# Side-chain replacements in a nanobody against a DUF1508 domain-containing protein

The target was a DUF1508 domain-containing protein, with this sequence: MGKFVVKPASEGMTFNLFANNGQVICRASQVYASEATCMNGVESVRKNCKSKVEDQTVADYAKLKNPKYEIFMDKNGEKYYFRLKAMNGEIIAVSQGYAGKDSCKNGIESVGKNAPDATVVKEDE

The binder began as this nanobody, numbered sequentially along its chain: QLQLVESGGGLVQAGGSMRLSCAASRNVEFMEVGWHRQAPGKQRELVAKIFGESTDYADSVKGRFTISRDNTKNTVYLQMNSLKVEDTAVYYCAADDPKRRDSYWGQGTQVTVSS

Modelled complex:
């Protein structure tokens, strides 16, 4: 069972989602102005964490409606990333870079397994 | 745009220590920041990276190098201990913004390890 860690950022609040192994699976795509708005972001990840995956690395991929995960490569074609979009198209979580697409897909699966029941830990400065 | 400026390189004897700094022109807390190196005649390789609180290292530097971050200074560090001649390279700082597919690179700093 994973955890959300809500903590200060340089200009507000942010969150990380940790797996049981202590790795950050994904994190907030933005700095939130307040703890309350940051918690809304956490809940949005819980709500949307089992969304369908749009693999943008496939030629002529089918565009999906939100909410969705998107898999994409960086501009240099070296790393795979995922991001999670809510119903309104807002990017609510982003991943680290993965060397392979299978690892990236495993990361998406891990969000879906960990986020629904993850506890929230609040960190002070 | 984002500018990255490396500093701290130079000449050091084998077995010595050196700390590289990567000063960013703005906050990079939400990016994946890494140090890469390229020795003459070799391909550029990832040395260390940091994403949130997760760090990762090339096998060749594990236990000797440490990546860290000071968000109050928008600066990422590479502490290099027990330096070997084979660590001689130009070291580059790179930041990847996974939200926007943007990648940024510094100009590099030379590290030379003498025997």
């Amino acid at each position: 069972m994973g955890k959300f860690v809500v903590k200060p950022a340089s200009e507000g609040m942010t969150f990380n989602l940790f797996a049981n192994n202590g790795q950050v699976i994904c994190r907030a795509s933005q700095v939130y102005a307040s703890e309350a708005t940051c918690m809304n972001g956490v809940e949005s990840v819980r709500k949307n964490c089992k969304s369908k995956v749009e693999d943008q690395t496939v030629a002529d991929y089918a565009k999906l409606k939100n909410p969705k995960y998107e898999i994409f490569m960086d501009k240099n074609g070296e790393k795979y990333y995922f991001r999670l979009k809510a119903m309104n198209g807002e990017i609510i979580a982003v991943s680290q870079g993965y060397a392979g697409k299978d690892s990236c897909k495993n990361g998406i699966e891990s969000v879906g397994k960990n986020a629904p029941d993850a506890t929230v830990v609040k960190e002070d400065e | 745009q984002l500018q990255l400026v490396e500093s701290g390189g130079g000449l050091v004897q084998a077995g010595g220590s050196m700390r590289l700094s990567c000063a960013a022109s703005r906050n990079v807390e939400f990016m994946e920041v890494g140090w890469h190196r390229q020795a003459p005649g070799k391909q550029r390789e990832l040395v260390a990276k940091i994403f949130g609180e997760s760090t990762d290292y090339a096998d060749s530097v594990k236990g000797r190098f440490t990546i860290s971050r000071d968000n109050t200074k928008n600066t990422v560090y590479l502490q290099m201990n027990s330096l070997k001649v084979e660590d001689t390279a130009v070291y580059y700082c790179a930041a990847d913004d996974p939200k926007r597919r943007d990648s940024y690179w510094g100009q590099g700093t030379q590290v030379t390890v003498s025997s």

Every structure and every change in binding described here was computed, and none was measured.

## Round 1: E53L

With E53L engineered into the nanobody, the target was predicted to find it a looser partner. The glutamate had formed a salt bridge with target K7, while lying near the like charge of target E123. The leucine variant could not be placed reliably, so we had no new contacts to inspect. Perhaps a bulky, greasy side chain suited this charged neighbourhood poorly. The starting design remained the current lead.

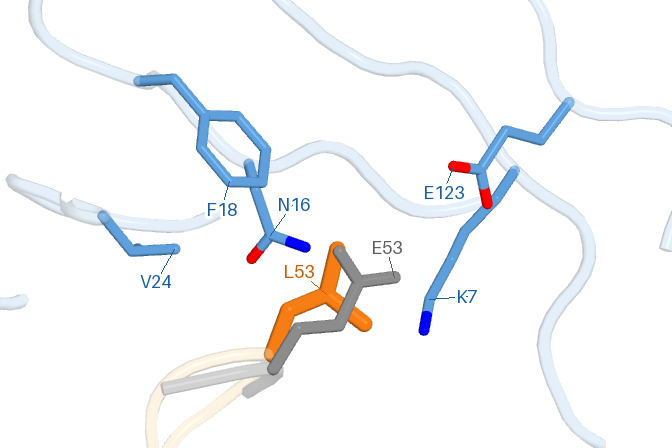
E53L, with the old side chain in gray, the new one in orange, and target K7, F18, V24 and E123 in blue. Here and below, any dashes link polar atoms that lie close in one sampled model; the discussion ignores those that don't recur across predictions.

## Round 2: S54N

We could think of S54N as an upgrade to predicted binding, and it became the current lead. Serine had hydrogen-bonded to the backbone of target V24. Asparagine kept that bond, rested against target Q23 and V24, and added a hydrogen bond to target Q96. Its longer amide probably bridged to a partner beyond serine's reach. Contacts also shifted elsewhere, including a new salt bridge from binder E29 to target R27.

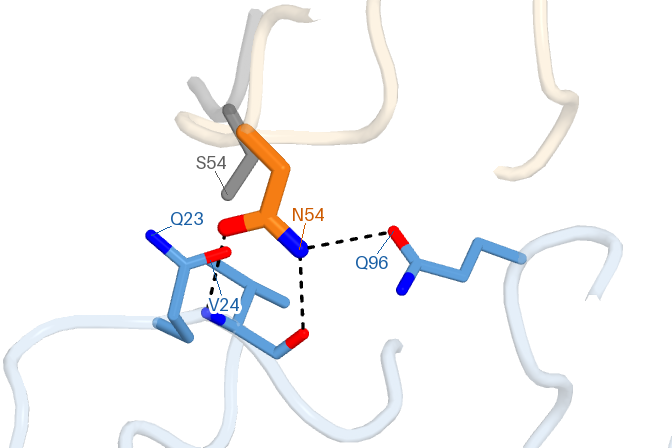
S54N beside target Q23, V24 and Q96.

## Round 3: D102E

If tested, D102E was expected to come out ahead of the current lead, and it was carried forward. Both acids formed a salt bridge with target K75, so the local contact did not explain the gain. Nearby, binder R101 acquired a salt bridge with target E70, which may have helped, although binder N71 and N74 lost hydrogen bonds to target S10.

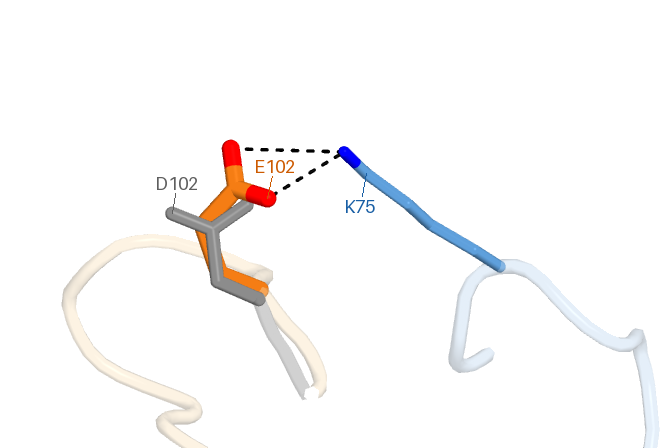
D102E next to target K75.

## Round 4: F30L

Computed against the current lead, F30L was positive for binding and was kept. In the binder's CDR1 loop, phenylalanine had lain against target S29 and Q30, whereas leucine lay against target Q30 and V31. A smaller, branched hydrocarbon may have fitted this target loop more comfortably than a flat ring, with the valine offering a natural nonpolar partner.

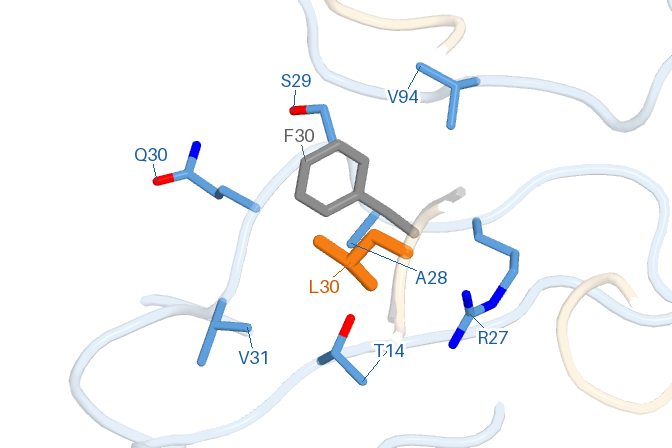
F30L along the target stretch from R27 to V31.

## Round 5: G52A

From what the model said, G52A likely enhanced binding, so it joined the current lead. Glycine in CDR2 had only grazed target R27. Alanine's methyl group settled against target V24 and R27, and binder L30 also gained contact with that arginine. The methyl plausibly filled a small gap, and it may also have steadied the loop, since alanine allows less backbone freedom than glycine.

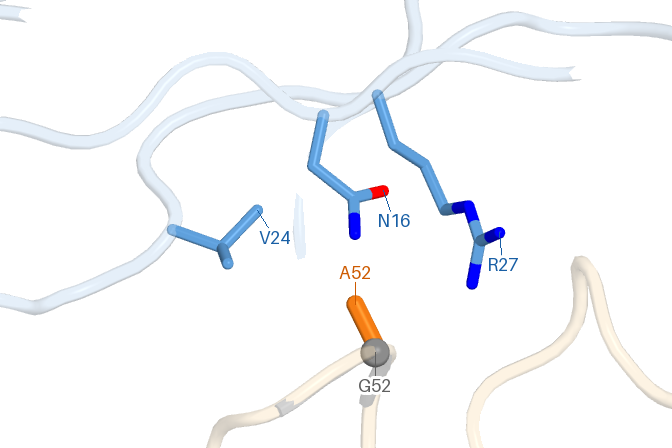
G52A with target N16, V24 and R27.

## Round 6: E32H

Building in E32H made the nanobody a looser partner in the prediction, and the current lead stood. Glutamate had made a salt bridge with target K79 and hydrogen bonds to target Y81 and the backbone of G97. Histidine touched all of these, along with target Q96, but of those bonds it kept only the one to Y81. Packing by a largely neutral ring apparently could not replace a well-placed carboxylate.

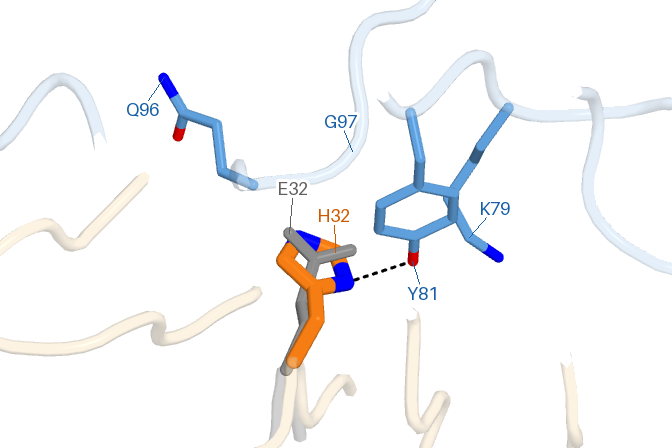
E32H among target K79, Y81, Q96 and G97.

## Round 7: R101E

R101E amounted to a downgrade to modelled binding and was set aside. This CDR3 arginine had hydrogen-bonded to target Q56, paired with target E70, and leaned on target F72 and R83, despite the latter's positive charge. Glutamate made a salt bridge with that target arginine and still touched F72, but lost the links to Q56 and E70. Relieving the repulsion seemed to cost more than it returned.

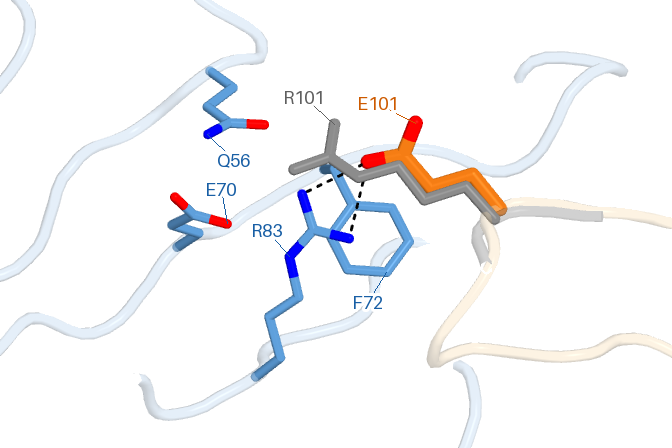
R101E with target Q56, E70, F72 and R83.

## Round 8: P98Q

Put to a test, P98Q was expected to finish about level with the current lead, which kept its proline. Both residues sat against target Y81 and V94. Glutamine added hydrogen bonds from its own backbone to target R83 and to the backbone of target S95, while binder K99 lost contact with target I91. The new bonds may merely have offset that loss and the loss of proline's rigidity.

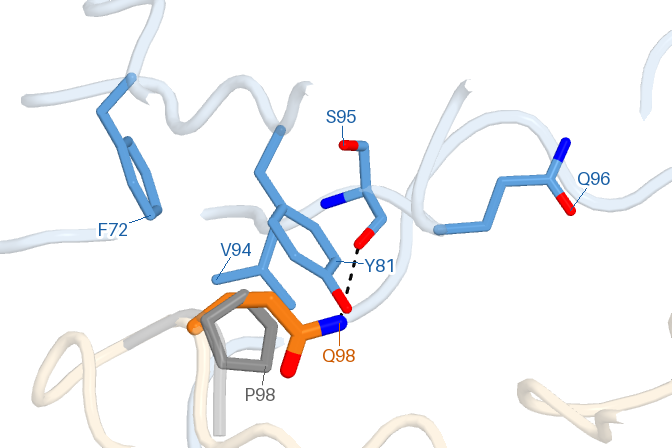
P98Q near target Y81, V94 and S95.

## Round 9: D96E

The computed comparison of D96E with the current lead was flat for binding, and aspartate stayed. It had packed against and hydrogen-bonded to target Y81, and formed a salt bridge with target K79. Glutamate kept the packing, lost both bonds, and remained near the like charge of target D74. Those bonds therefore looked dispensable, though a new contact between binder E32 and target Q96 may have compensated.

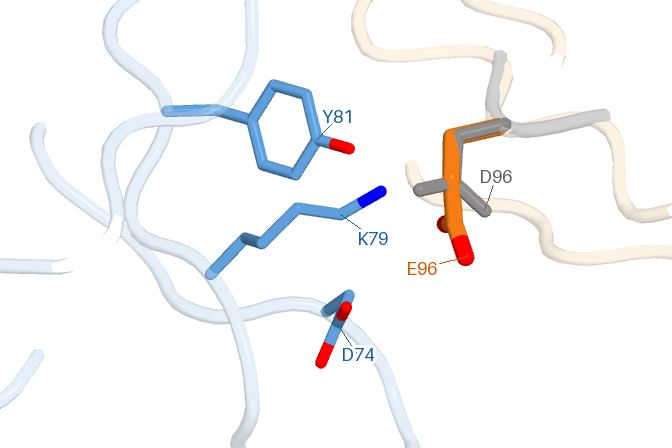
D96E beside target D74, K79 and Y81.

## Round 10: N27D

According to the model, N27D likely had no real effect on binding, and it was not adopted. Asparagine and aspartate each hydrogen-bonded to target S10, although binder E29 lost a hydrogen bond to that serine in the variant. A hydroxyl can donate to either an amide or a carboxylate, which probably explained the indifference to charge.

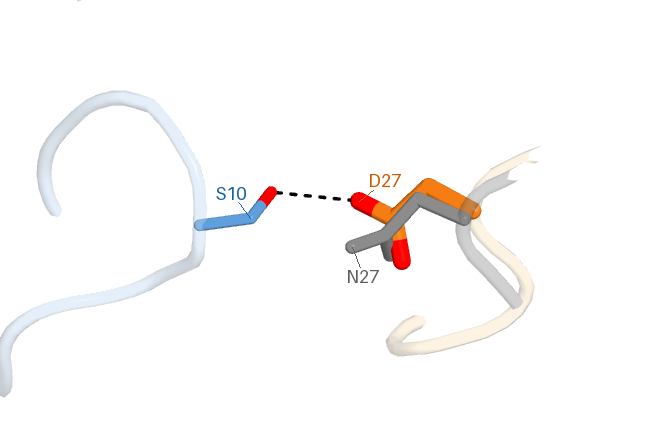
N27D next to target S10.

## Round 11: R101I

With R101I in place, the target was expected to find the nanobody a looser partner, so arginine was retained. Isoleucine lay against target F72, D74 and K75, but gave up the hydrogen bond to target Q56 and the salt bridge with target E70. Glutamate had forfeited the same bonds. Together, these variants suggested that touching the target's aromatic ring was not enough without arginine's long reach and charged tip.

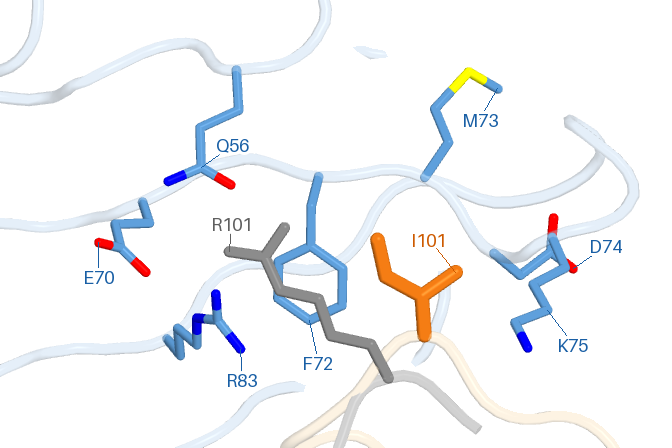
R101I among target Q56, E70, F72, D74, K75 and R83.

## Round 12: A52V

We could regard A52V as neutral for predicted binding, and the current lead kept alanine. Valine preserved the contacts with target V24 and R27 and also reached target N16. Its neighbours gave ground, however: binder F51 left target V94, and binder E53 lost both its salt bridge with target K7 and its contact with target V24. The extra bulk seemed to trade some contacts for others.

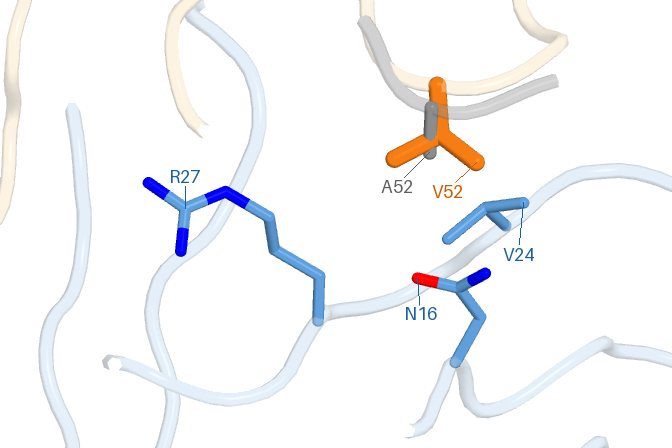
A52V with target N16, V24 and R27.

## Round 13: N54F

In a test, N54F was predicted to fall behind the current lead, and it was dropped. Phenylalanine rested on target Q23, V24 and Q96, but asparagine's hydrogen bonds to the V24 backbone and to Q96 were gone. Binder K49 picked up a bond to target Q96 without rescuing the result. The site appeared to reward a polar side chain's bonds more than a ring's surface.

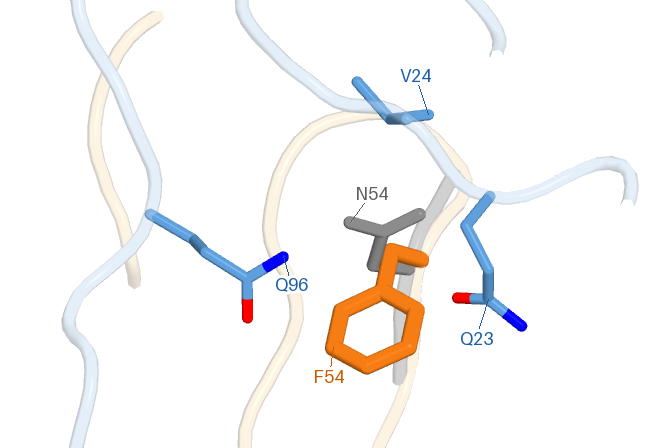
N54F beside target Q23, V24 and Q96.

## Round 14: D96G

Set against the current lead, D96G gave a computed outcome that was strongly negative for binding, and it was rejected. Glycine removed the side chain that had engaged target K79 and Y81, and no dependable bound arrangement emerged to explain the drop. Since glutamate had been tolerated without the salt bridge, lost packing on the tyrosine, lost negative charge or a floppier CDR3 were all plausible causes.

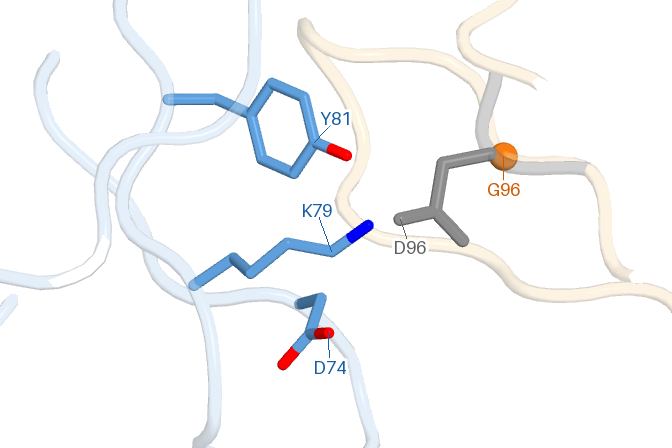
D96G laid onto the earlier design's pose, with target D74, K79 and Y81.

## Round 15: E53T

As the model had it, E53T likely left binding about unchanged, and glutamate stayed. Threonine lost the salt bridge with target K7 and only brushed target F18 and V24, where glutamate had packed. That made the salt bridge look inessential. Leucine's poor result, seen in the starting design, may thus have reflected its own bulk or greasiness more than the missing charge.

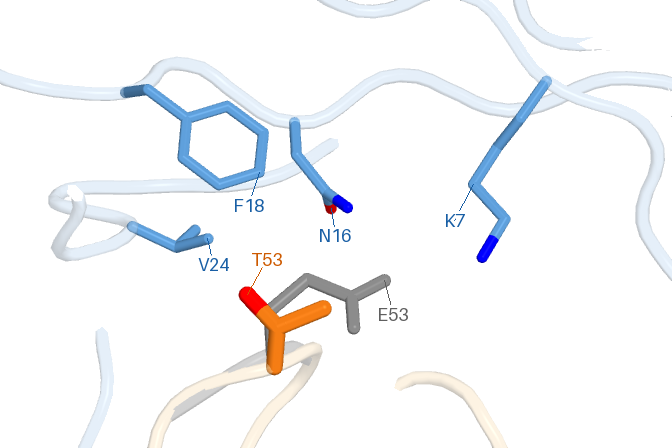
E53T near target K7, N16, F18 and V24.

## Round 16: E32V

Engineering in E32V gave the target a looser partner by prediction, leaving the current lead unchanged. Valine made only glancing contact with target Y81, S95, Q96 and G97. Glutamate's salt bridge with target K79 and its hydrogen bonds vanished, as did the bond from binder N54 to target Q96. As with histidine, the likeliest explanation was the missing carboxylate.

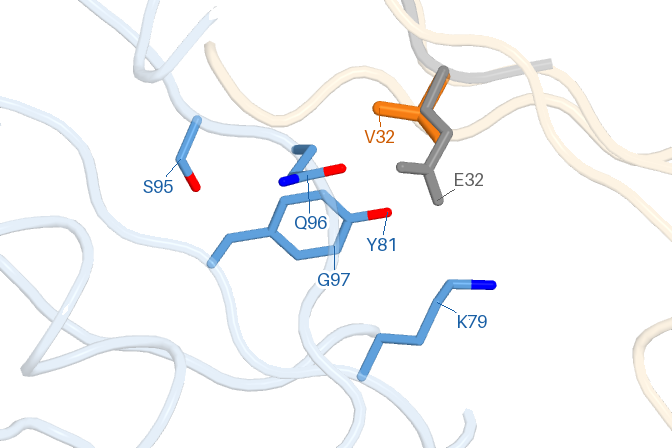
E32V among target K79, Y81, S95, Q96 and G97.

## Round 17: L30G

L30G counted as a downgrade to computed binding and was not kept. Leucine had nestled against target R27, Q30 and V31, whereas glycine scarcely reached target R27 and V94. Binder E102 regained a salt bridge with target K75, a contact that came and went between structures, but this apparently could not make up for leaving the patch uncovered.

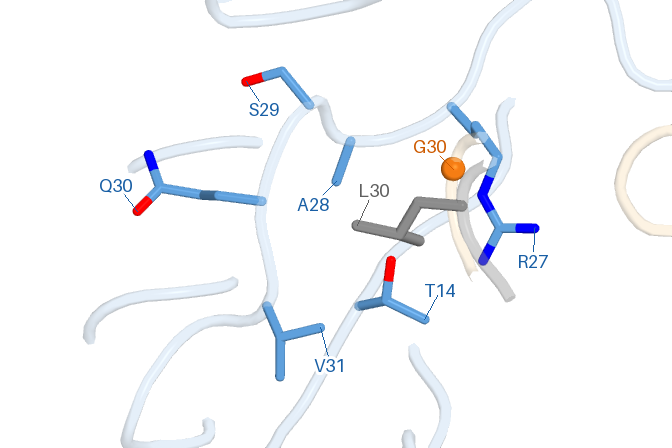
L30G with target R27, Q30 and V31.

## Round 18: L30H

If tested, L30H was expected to trail the current lead, so leucine remained. Histidine lay against target S29 and gave up leucine's contacts with target R27, Q30 and V31. Phenylalanine had also touched that serine and also ranked below leucine, suggesting that flat rings sat less well here than a branched aliphatic side chain.

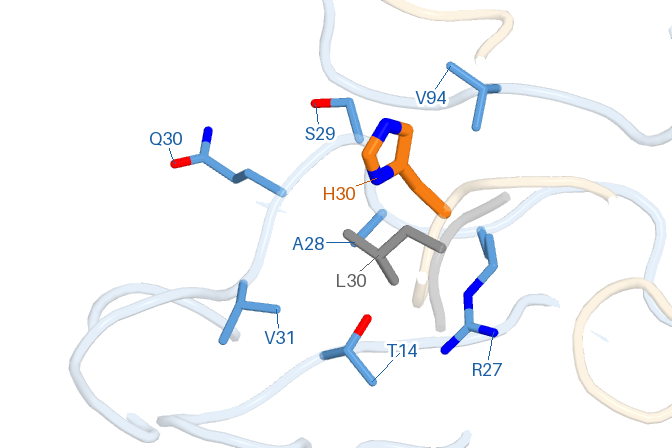
L30H with target R27, S29, Q30 and V31.

## The design with F30L, G52A, S54N and D102E

The best design overall carried F30L, G52A, S54N and D102E. Its predicted binding was far better than that of the start, and its interface was modelled with confidence.

Its sequence was: QLQLVESGGGLVQAGGSMRLSCAASRNVELMEVGWHRQAPGKQRELVAKIFAENTDYADSVKGRFTISRDNTKNTVYLQMNSLKVEDTAVYYCAADDPKRRESYWGQGTQVTVSS

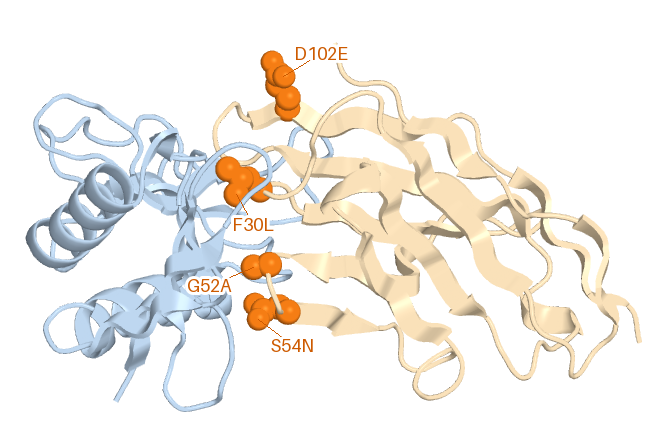
The whole final complex, with the target in pale blue, the binder in pale orange, and side chains that differ from the start as orange spheres.

## What this target wanted from a binder

The predictions favored a set of well-placed polar side chains. Binder position 32 called for glutamate, facing target K79, Y81 and the G97 backbone. Position 101 did best with arginine, reaching target Q56 and E70, and position 54 with asparagine, linking target V24 and Q96. Position 96 accepted either acid against target Y81, while position 102 preferred glutamate to aspartate for reasons the contacts left unclear.

They also favored modest aliphatic packing near target R27, with leucine at binder position 30 and alanine, or equally valine, at 52. Binder K49, F51 and K99 contacted the target too, but were never varied. There was some latitude in the binder for aspartate at 27, threonine at 53 and glutamine at 98.

Above all, the predictions argued against glycine at binder position 96. They also disfavored glycine or a ring at 30, leucine at 53, phenylalanine at 54, and giving up the acid at 32 or the arginine at 101. At 32, 54 and 101, fresh contacts did not repay the loss of the existing polar bonds.